Design review of an antibody Fv against a DUF1805 domain-containing protein

The target is a DUF1805 domain-containing protein from unclassified Candidatus Omnitrophota, possibly a single domain of it: MVLEHKMLKVGSKTVEAICFKIGAKNLIAIRGRRGYVMCGYLDIKTADKFNEAAVIVSGVSTISGMIKGRVFNLSSEAKKLGIYKNQPIRDVLKIIA

The starting Fv, numbered sequentially along each chain, is: VH: EVQLQQSGAELVKPGASVKLSCTASGFSDGLHQTHWVKQRPEKGLEWIGRIDTLFDEIKYDPKFQDKATITADTSSNTAYLQLSSLTSEDTAVYYCAGEYNFYLAYWGQGTTLTVSS VL: DIQMTQSPASLSASVGETVTITCRASGNIDNELAWYQQKQGKSPQLLVYNANNLADGVPSRFSGSGSGTQYSLKINSLQPEDFGSYYCQHSKDFPWTFGGGTKLEIK

Predicted complex (target, then binder):
Amino acid sequence: MVLEHKMLKVGSKTVEAICFKIGAKNLIAIRGRRGYVMCGYLDIKTADKFNEAAVIVSGVSTISGMIKGRVFNLSSEAKKLGIYKNQPIRDVLKIIA
Amino acid sequence: EVQLQQSGAELVKPGASVKLSCTASGFSDGLHQTHWVKQRPEKGLEWIGRIDTLFDEIKYDPKFQDKATITADTSSNTAYLQLSSLTSEDTAVYYCAGEYNFYLAYWGQGTTLTVSS
Amino acid sequence: DIQMTQSPASLSASVGETVTITCRASGNIDNELAWYQQKQGKSPQLLVYNANNLADGVPSRFSGSGSGTQYSLKINSLQPEDFGSYYCQHSKDFPWTFGGGTKLEIK
């Protein structure tokens, strides 16, 4: 399948995830109400330019792999939400849902 | 080909415990939310509980809180339902079901448990 | 906890008839409701999700409707393969309770 799209419950809230097979690597993103998590294709400078709460996880190939991962890098707006490097993505999802 | 394969039928005595299994295969990213459902003979479906192995969360219907224990082994993509202090009221078919987008999209074949003295 | 009241408990109908099964939730479930079909001796199967979306491979003679606390499953032009049991279930909050079921029998 070229595009996987699923909804995930995080406590009483919901996040939306995609996995798009665009080449040798997958484009993976999970978005919530307050921000998003993305694979390494994301440019943090661009996220900062648009004042977005953005989080990068590197080296992941699946949605479940992203959720089990840790923060590699993050935008200034994500830091304002209390998100930090090496934080478990499961905790990030609770913040941004 | 997505499949939930359940363990075989069980005949047990009152007061014993039993552990039922449900192994998922054919999922591209694995199965991470598994539900257990009870159906007594000629009765409807009863939701027992759910295990979520992505967020390490287990929820039970209060009616089953002291009867059922749900666990999982993510390395084998297998969920388990343990039932304790068995009585004749536990005689039922037990289904496992796989969640997709908050609905039970995939179902195992069911395991018949008979509790008889 | 949200309880589902499903009616009728049993229903007799002939091939070609149209039937409606209802579920009432004890609180608002915001269309977080599914319908399942269970044929005799078989596992349940998903028919309708999110109140009004047909699962893959489900014939268009099935339809779900409703909002808030009131939901219905309609089966137009019953076929022999439609006889069996039907259950609603909400997924709004834990526990995700089922309705009591409706046994649909051939008249």
């Amino acid at each position: 399948m070229v595009l996987e799209h699923k909804m995930l419950k995080v406590g009483s809230k919901t996040v939306e995830a995609i996995c798009f097979k665009i080449g040798a690597k997958n484009l993976i993103a999970i978005r919530g109400r307050r921000g998003y998590v993305m694979c390494g294709y994301l440019d943090i400078k661009t996220a900062d330019k648009f004042n977005e709460a953005a989080v990068i996880v590197s080296g992941v190939s699946t949605i479940s792999g992203m959720i089990k991962g840790r923060v590699f890098n993050l935008s200034s707006e994500a830091k304002k939400l209390g998100i930090y490097k090496n934080q478990p993505i499961r905790d990030v999802l609770k913040i941004i849902a | 080909e997505v499949q939930l394969q359940q363990s075989g039928a069980e005949l047990v005595k009152p007061g014993a415990s039993v552990k039922l299994s449900c192994t998922a295969s054919g999922f591209s990213d694995g199965l991470h939310q598994t539900h257990w459902v009870k159906q007594r003979p000629e009765k409807g479906l009863e939701w027992i509980g759910r295990i979520d192995t992505l967020f390490d969360e287990i929820k039970y219907d209060p009616k089953f809180q002291d009867k059922a224990t749900i666990t999982a082994d993510t390395s084998s993509n297998t969920a388990y339902l343990q039932l304790s202090s068995l009585t004749s009221e536990d005689t039922a078919v037990y289904y496992c079901a796989g969640e997709y987008n908050f609905y039970l999209a995939y179902w195992g074949q069911g395991t018949t448990l008979t509790v008889s003295s | 906890d949200i309880q589902m009241t499903q009616s009728p408990a049993s229903l007799s109908a002939s091939v070609g008839e149209t039937v409606t099964i209802t579920c009432r939730a004890s609180g608002n479930i915001d269309n977080e409701l599914a319908w399942y079909q269970q044929k005799q001796g078989k596992s349940p199967q998903l028919l309708v999700y999110n109140a009004n979306n047909l699962a893959d491979g489900v014939p268009s003679r099935f339809s779900g409707s409703g909002s808030g606390t009131q939901y219905s499953l309609k089966i137009n032009s019953l076929q022999p393969e439609d006889f069996g049991s039907y259950y609603c279930q909400h997924s709004k909050d834990f526990p995700w309770t089922f309705g009591g079921g409706t046994k649909l029998e051939i008249k």

All structures and changes in binding described here come from prediction, not experiment.

The first candidate is heavy-chain D56->F + heavy-chain Y103->H + light-chain F94->Y. D56, in CDR-H2, only grazes target R90, and the other two make no lasting contact. It comes out ahead in the prediction and becomes the running best. F56 packs against R90 in place of heavy-chain F55, while H103 and Y94 stay clear of the target. Target K6 gains a salt bridge to heavy-chain D29 and packing from heavy-chain Y100. An aromatic ring suits arginine's flat, extended side chain, which may explain the gain, though no substitution is isolated.

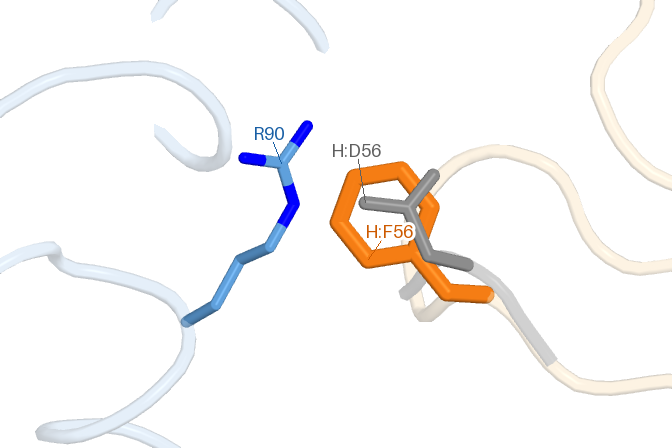
Heavy-chain D56->F beside target R90, with the old side chain gray, the new one orange and the target blue. Dashes in these pictures mark polar contacts in a single prediction; a bond that most other predictions lack is treated as absent in the text.

Next is heavy-chain D29->E + D52->E + N101->W. D29, in CDR-H1, packs against and hydrogen-bonds to target T62 and S64, and pairs with K6 despite the like-charged E4 nearby. D52 brushes target K9, and N101, in CDR-H3, rests on target M7 and hydrogen-bonds to its backbone. The candidate scores far below the running best and is dropped. No reliable bound arrangement emerges. All three side chains grow, and may no longer fit where short polar ones did.

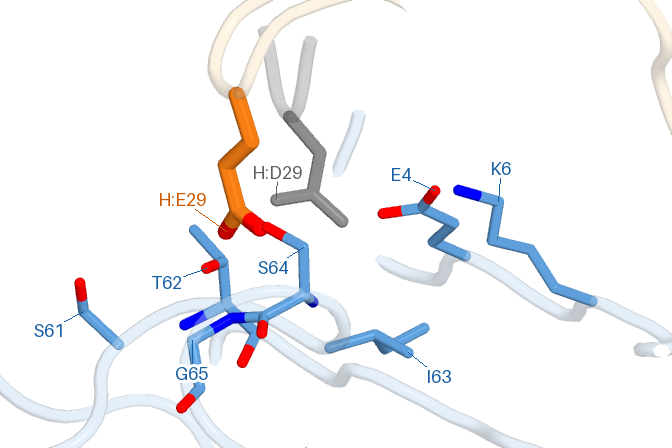
Heavy-chain D29->E, overlaid on the earlier pose, near target E4, K6, T62 and S64.

Heavy-chain H32->Y + F56->Q changes the residues lying against target S64 and R90, respectively. The calculation strongly disfavors the pair, and neither is kept. The Fv cannot be placed with confidence. Tyrosine may crowd the helix at S64, or glutamine may cover R90 less well than a ring.

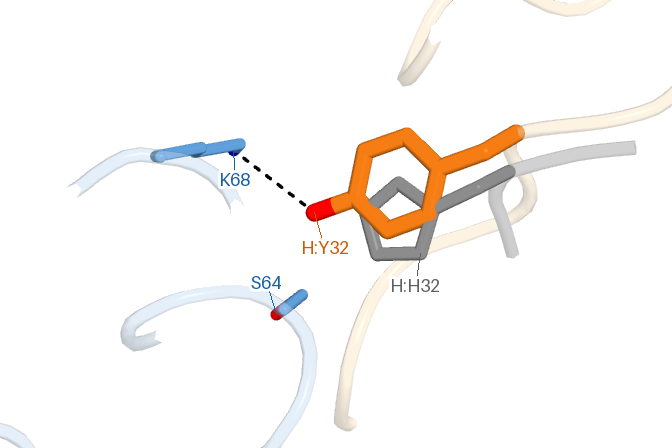
Heavy-chain H32->Y with target S64 and K68.

Heavy-chain Y100->K replaces a CDR-H3 residue that hydrogen-bonds to the backbone of target H5 and packs on K6. It falls behind in the prediction and is set aside. K100 finds no stable partner, and heavy-chain L54 loses its contact with target I67. A flexible cation is probably a poor substitute for a ring beside target K6, even with E4 close by.

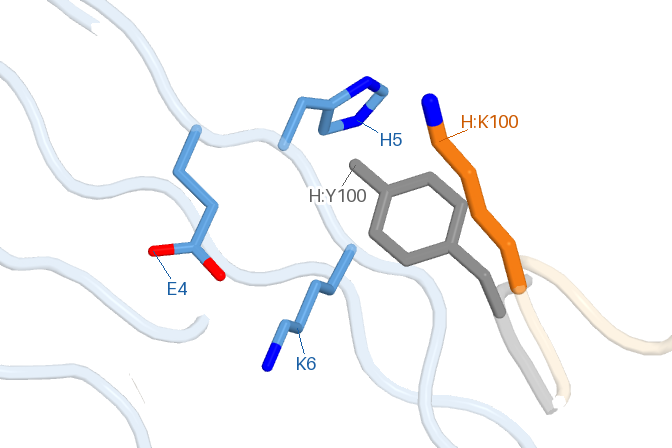
Heavy-chain Y100->K with target E4, H5 and K6.

Light-chain D30->N + S91->W alters two peripheral positions: D30, in CDR-L1, has no steady contact, and S91, in CDR-L3, just reaches target K9. This candidate scores above the running best and replaces it. Neither new residue holds a contact with the target, but light-chain Y94 now packs on K9. Tryptophan might brace the neighboring loops, although the contacts do not establish why the pair helps.

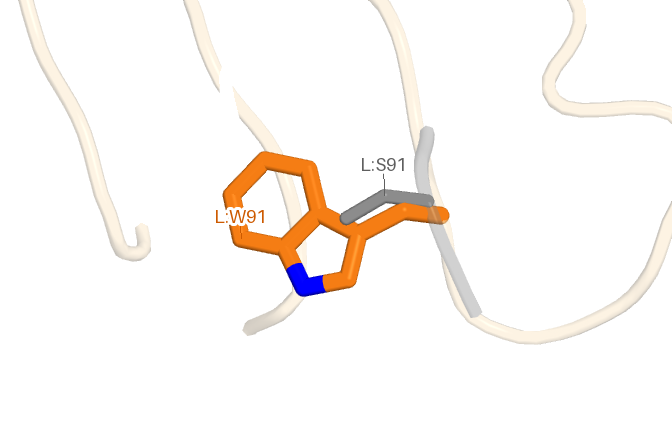
Light-chain S91->W, with no target residue near enough to draw.

Heavy-chain L54->P acts on a CDR-H2 leucine that packs against target S64 and I67 and hydrogen-bonds to R90 through its own backbone. The prediction puts it far behind, so leucine stays. No dependable pose is found. Proline restricts the backbone and has less reach, so it could disturb both the hydrogen bond and the packing.

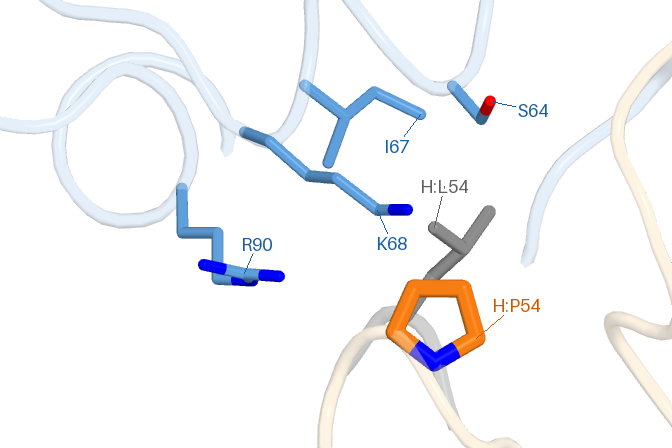
Heavy-chain L54->P, overlaid on the earlier pose, with target S64, I67, K68 and R90.

The next candidate is heavy-chain F102->Y + light-chain Y94->D. F102, in CDR-H3, lies across target M7, L8, K9 and T14, and Y94 rests on K9. It is heavily disfavored by the calculation and discarded. Y102 hydrogen-bonds to T14 and the K9 backbone but stops packing on L8 and T14, and D94 forms no salt bridge with K9. Heavy-chain L54 picks up target K68, while heavy-chain N101 loses its packing on M7 and light-chain W96 leaves K9. The new polar contacts apparently cannot repay the lost packing.

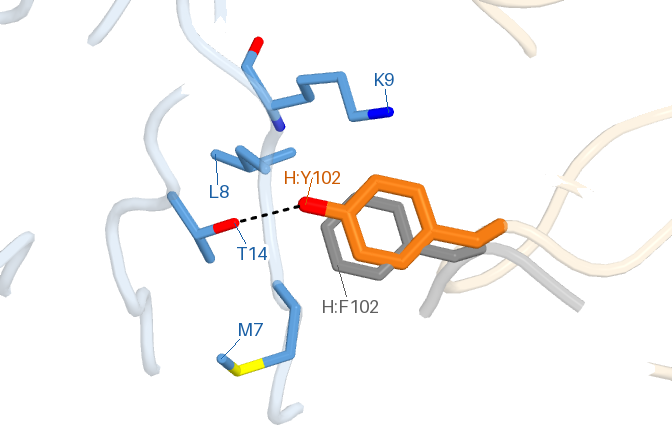
Heavy-chain F102->Y with target M7, L8, K9 and T14.

Heavy-chain D29->P + heavy-chain F102->I + light-chain Y94->I changes the contact with target T62 and S64, the cover over M7, L8, K9 and T14, and the ring against K9. It scores far below the running best and goes no further. The complex has no trustworthy pose. Proline cannot make aspartate's side-chain hydrogen bonds, a plausible cause, but this result cannot separate the three substitutions.

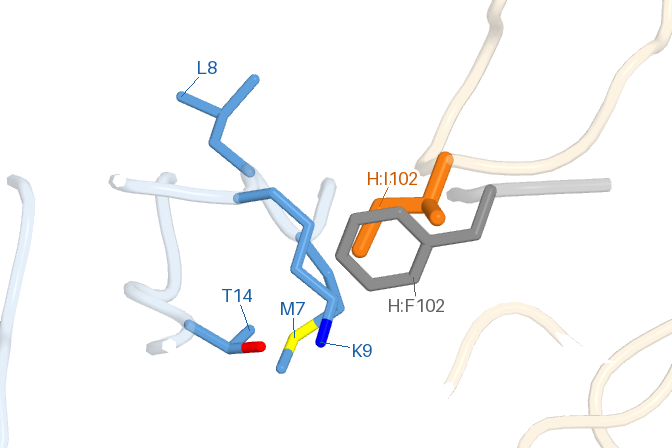
Heavy-chain F102->I with target M7, L8, K9 and T14.

In heavy-chain R50->M + N101->Y, the arginine barely meets target K9, while the asparagine packs on M7 and bonds to its backbone. The candidate comes out far behind in the prediction and is not retained. M50 makes no lasting contact. Y101 spreads over target H5, K6 and M7 and hydrogen-bonds to H5, but the M7 backbone bond disappears, as does the bond from heavy-chain Y100 to H5. Light-chain Y94 and W96 both lose K9. The larger ring may shift how the loops sit on the strand.

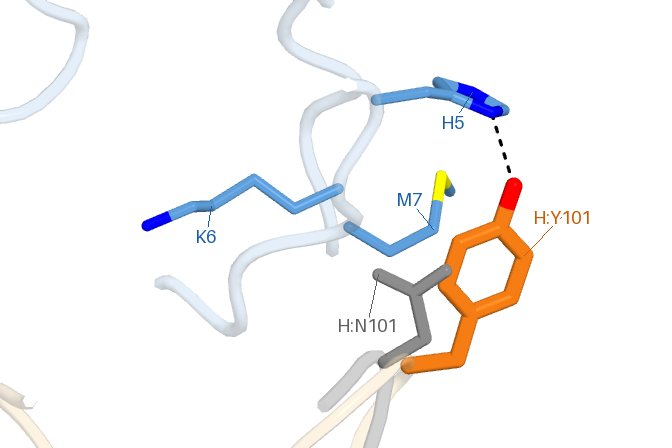
Heavy-chain N101->Y with target H5, K6 and M7.

Heavy-chain L54->N returns to the leucine that contacts target S64, I67 and R90. The calculation disfavors it, and the running best stands. Asparagine keeps the backbone bond to R90 and the contact with I67 but loses S64. Leucine's nonpolar bulk therefore seems to contribute beyond what the backbone provides.

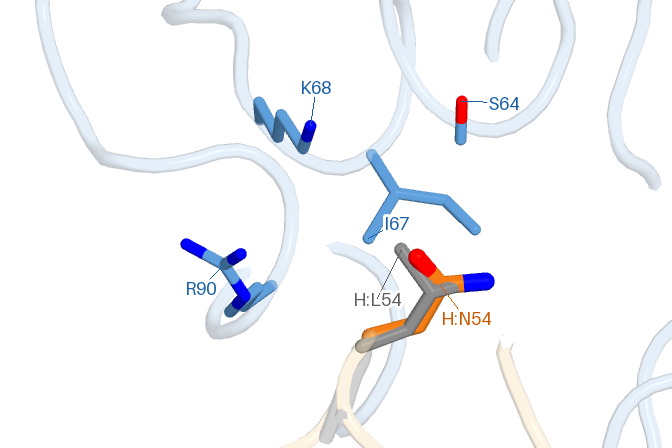
Heavy-chain L54->N with target S64, I67, K68 and R90.

Heavy-chain D29->N + heavy-chain Y100->L + light-chain Y94->F replaces residues that hydrogen-bond to target T62 and S64, bond to the H5 backbone, and pack on K9, in that order. It scores far below the running best and is dropped. N29 only skims E4, T62 and S64, L100 and F94 have no steady contacts, and light-chain W96 loses K9. Asparagine matches aspartate in size, so its failure to keep the hydrogen bonds suggests a role for the carboxylate, though the other substitutions may contribute.

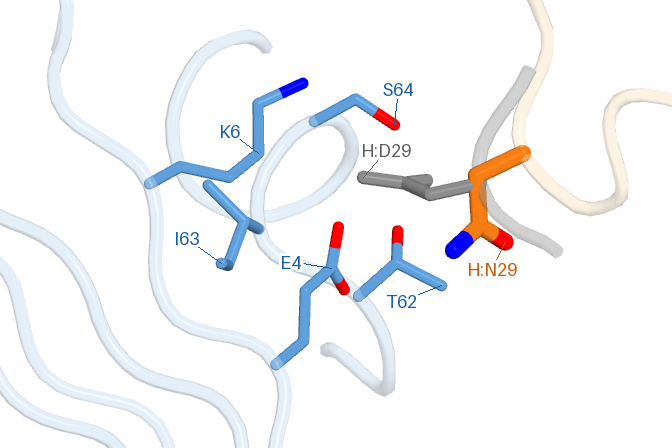
Heavy-chain D29->N with target E4, K6, T62 and S64.

Heavy-chain S28->N + D29->S + L54->G changes a serine that grazes target E4, the aspartate at T62 and S64, and the leucine at S64, I67 and R90. The prediction places it far behind, and none of it carries forward. The binding mode is left unresolved. Shrinking positions 29 and 54 together probably removes much of the hold around S64.

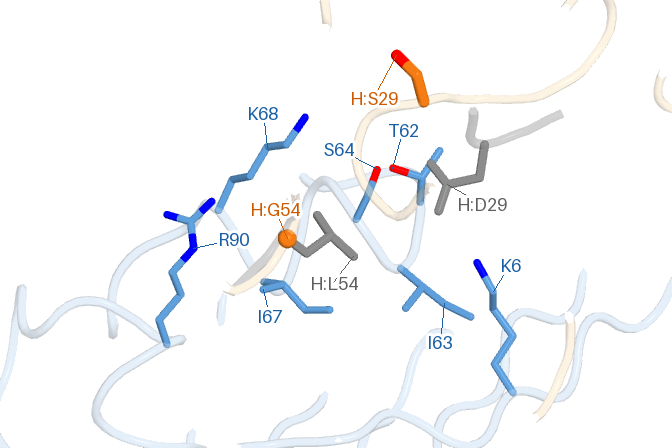
Heavy-chain D29->S and L54->G, overlaid on the earlier pose, with target T62, S64, I67 and R90.

Heavy-chain D29->I changes only the aspartate that hydrogen-bonds to target T62 and S64, including the S64 backbone. It is strongly disfavored by the calculation, so D29 remains. No convincing pose results. Isoleucine removes the like charge near target E4 but cannot accept hydrogen bonds, which appears to matter much more.

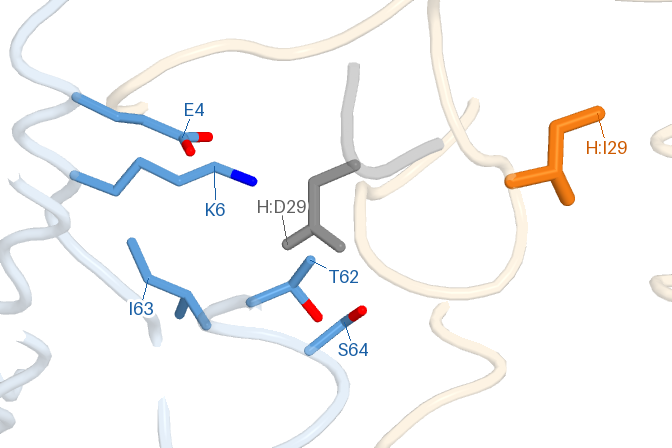
Heavy-chain D29->I, overlaid on the earlier pose, with target E4, K6, T62 and S64.

Heavy-chain F56->D + heavy-chain H103->Y + light-chain W91->L restores two starting residues and shrinks the tryptophan. Of the outgoing residues, only F56 steadily touches the target, at R90. The candidate scores far below the running best and is set aside. None of the replacements holds a contact, and heavy-chain Y100 loses its bond to the target H5 backbone. D56 does not pair with R90 despite its opposite charge, consistent with a preference for a ring here, but the loss could also come from positions 103 or 91.

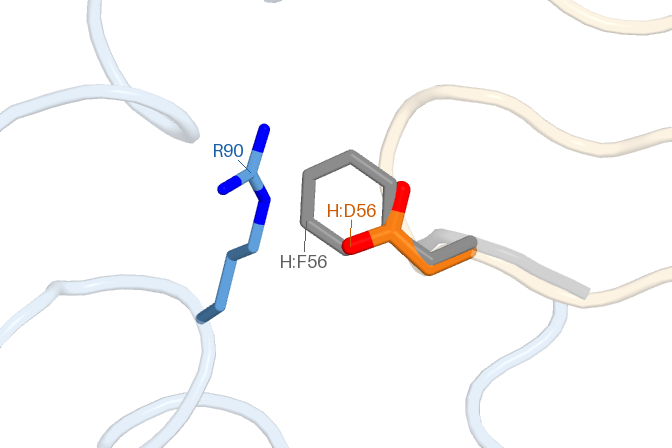
Heavy-chain F56->D with target R90.

Heavy-chain F102->I, on its own, replaces the ring lying over target M7, L8, K9 and T14. It comes out ahead in the prediction and becomes the running best. Isoleucine keeps those same contacts, heavy-chain L54 gains target K68, and heavy-chain F55 regains R90, while light-chain Y94 leaves K9. A compact nonpolar side chain may let the Fv settle closer to the helices. The earlier setback involving F102->I thus probably traces to its companions, heavy-chain D29->P and light-chain Y94->I.

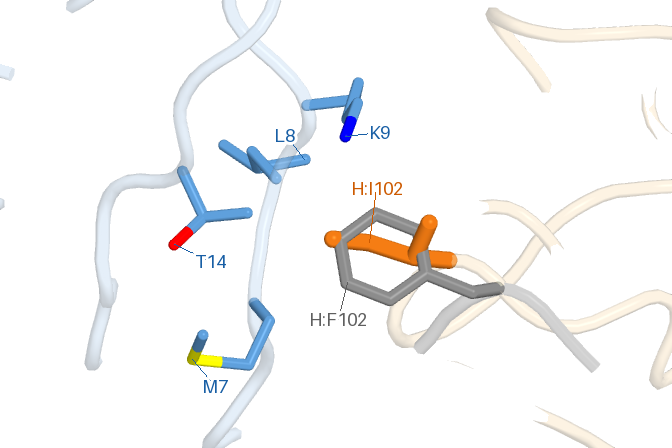
Heavy-chain F102->I with target M7, L8, K9 and T14.

That candidate is the best overall, scoring far above the starting design with a confidently predicted interface. It carries heavy-chain D56->F + F102->I + Y103->H and light-chain D30->N + S91->W + F94->Y.

Its sequence is: VH: EVQLQQSGAELVKPGASVKLSCTASGFSDGLHQTHWVKQRPEKGLEWIGRIDTLFFEIKYDPKFQDKATITADTSSNTAYLQLSSLTSEDTAVYYCAGEYNIHLAYWGQGTTLTVSS VL: DIQMTQSPASLSASVGETVTITCRASGNINNELAWYQQKQGKSPQLLVYNANNLADGVPSRFSGSGSGTQYSLKINSLQPEDFGSYYCQHWKDYPWTFGGGTKLEIK

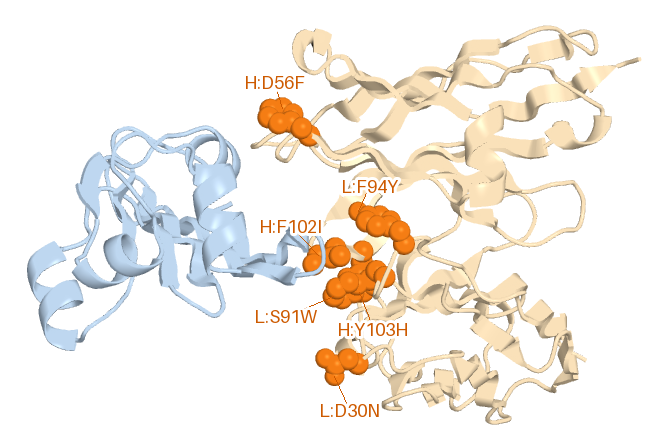
The whole final complex, with the target pale blue, the Fv pale orange and side chains that differ from the start as orange spheres.

On the target's helical side, the predictions favor a short carboxylate at heavy-chain 29 to hydrogen-bond with T62 and S64, with heavy-chain H32 packed alongside. They favor leucine at heavy-chain 54 against S64, I67 and K68, its backbone bonded to R90. Heavy-chain F55, never varied, covers V10, I67, R90 and L93, and a ring at heavy-chain 56 appears to suit R90.

Along the target's strand, the favored design uses heavy-chain Y100 against E4 and K6, the small polar heavy-chain N101 bonded to the M7 backbone, and a compact hydrophobe at heavy-chain 102 over M7, L8, K9 and T14. Target K9 is held from the light chain by a salt bridge with E32, a hydrogen bond from the W91 backbone and packing from W96.

The calculations argue most directly against isoleucine at heavy-chain 29, proline or asparagine at 54, and lysine at 100. With less certainty, since these came in combinations, they discourage any other replacement of heavy-chain D29, bulkier residues at heavy-chain 32 and 101, and giving up packing for polar groups or opposite charges around target K9 and R90.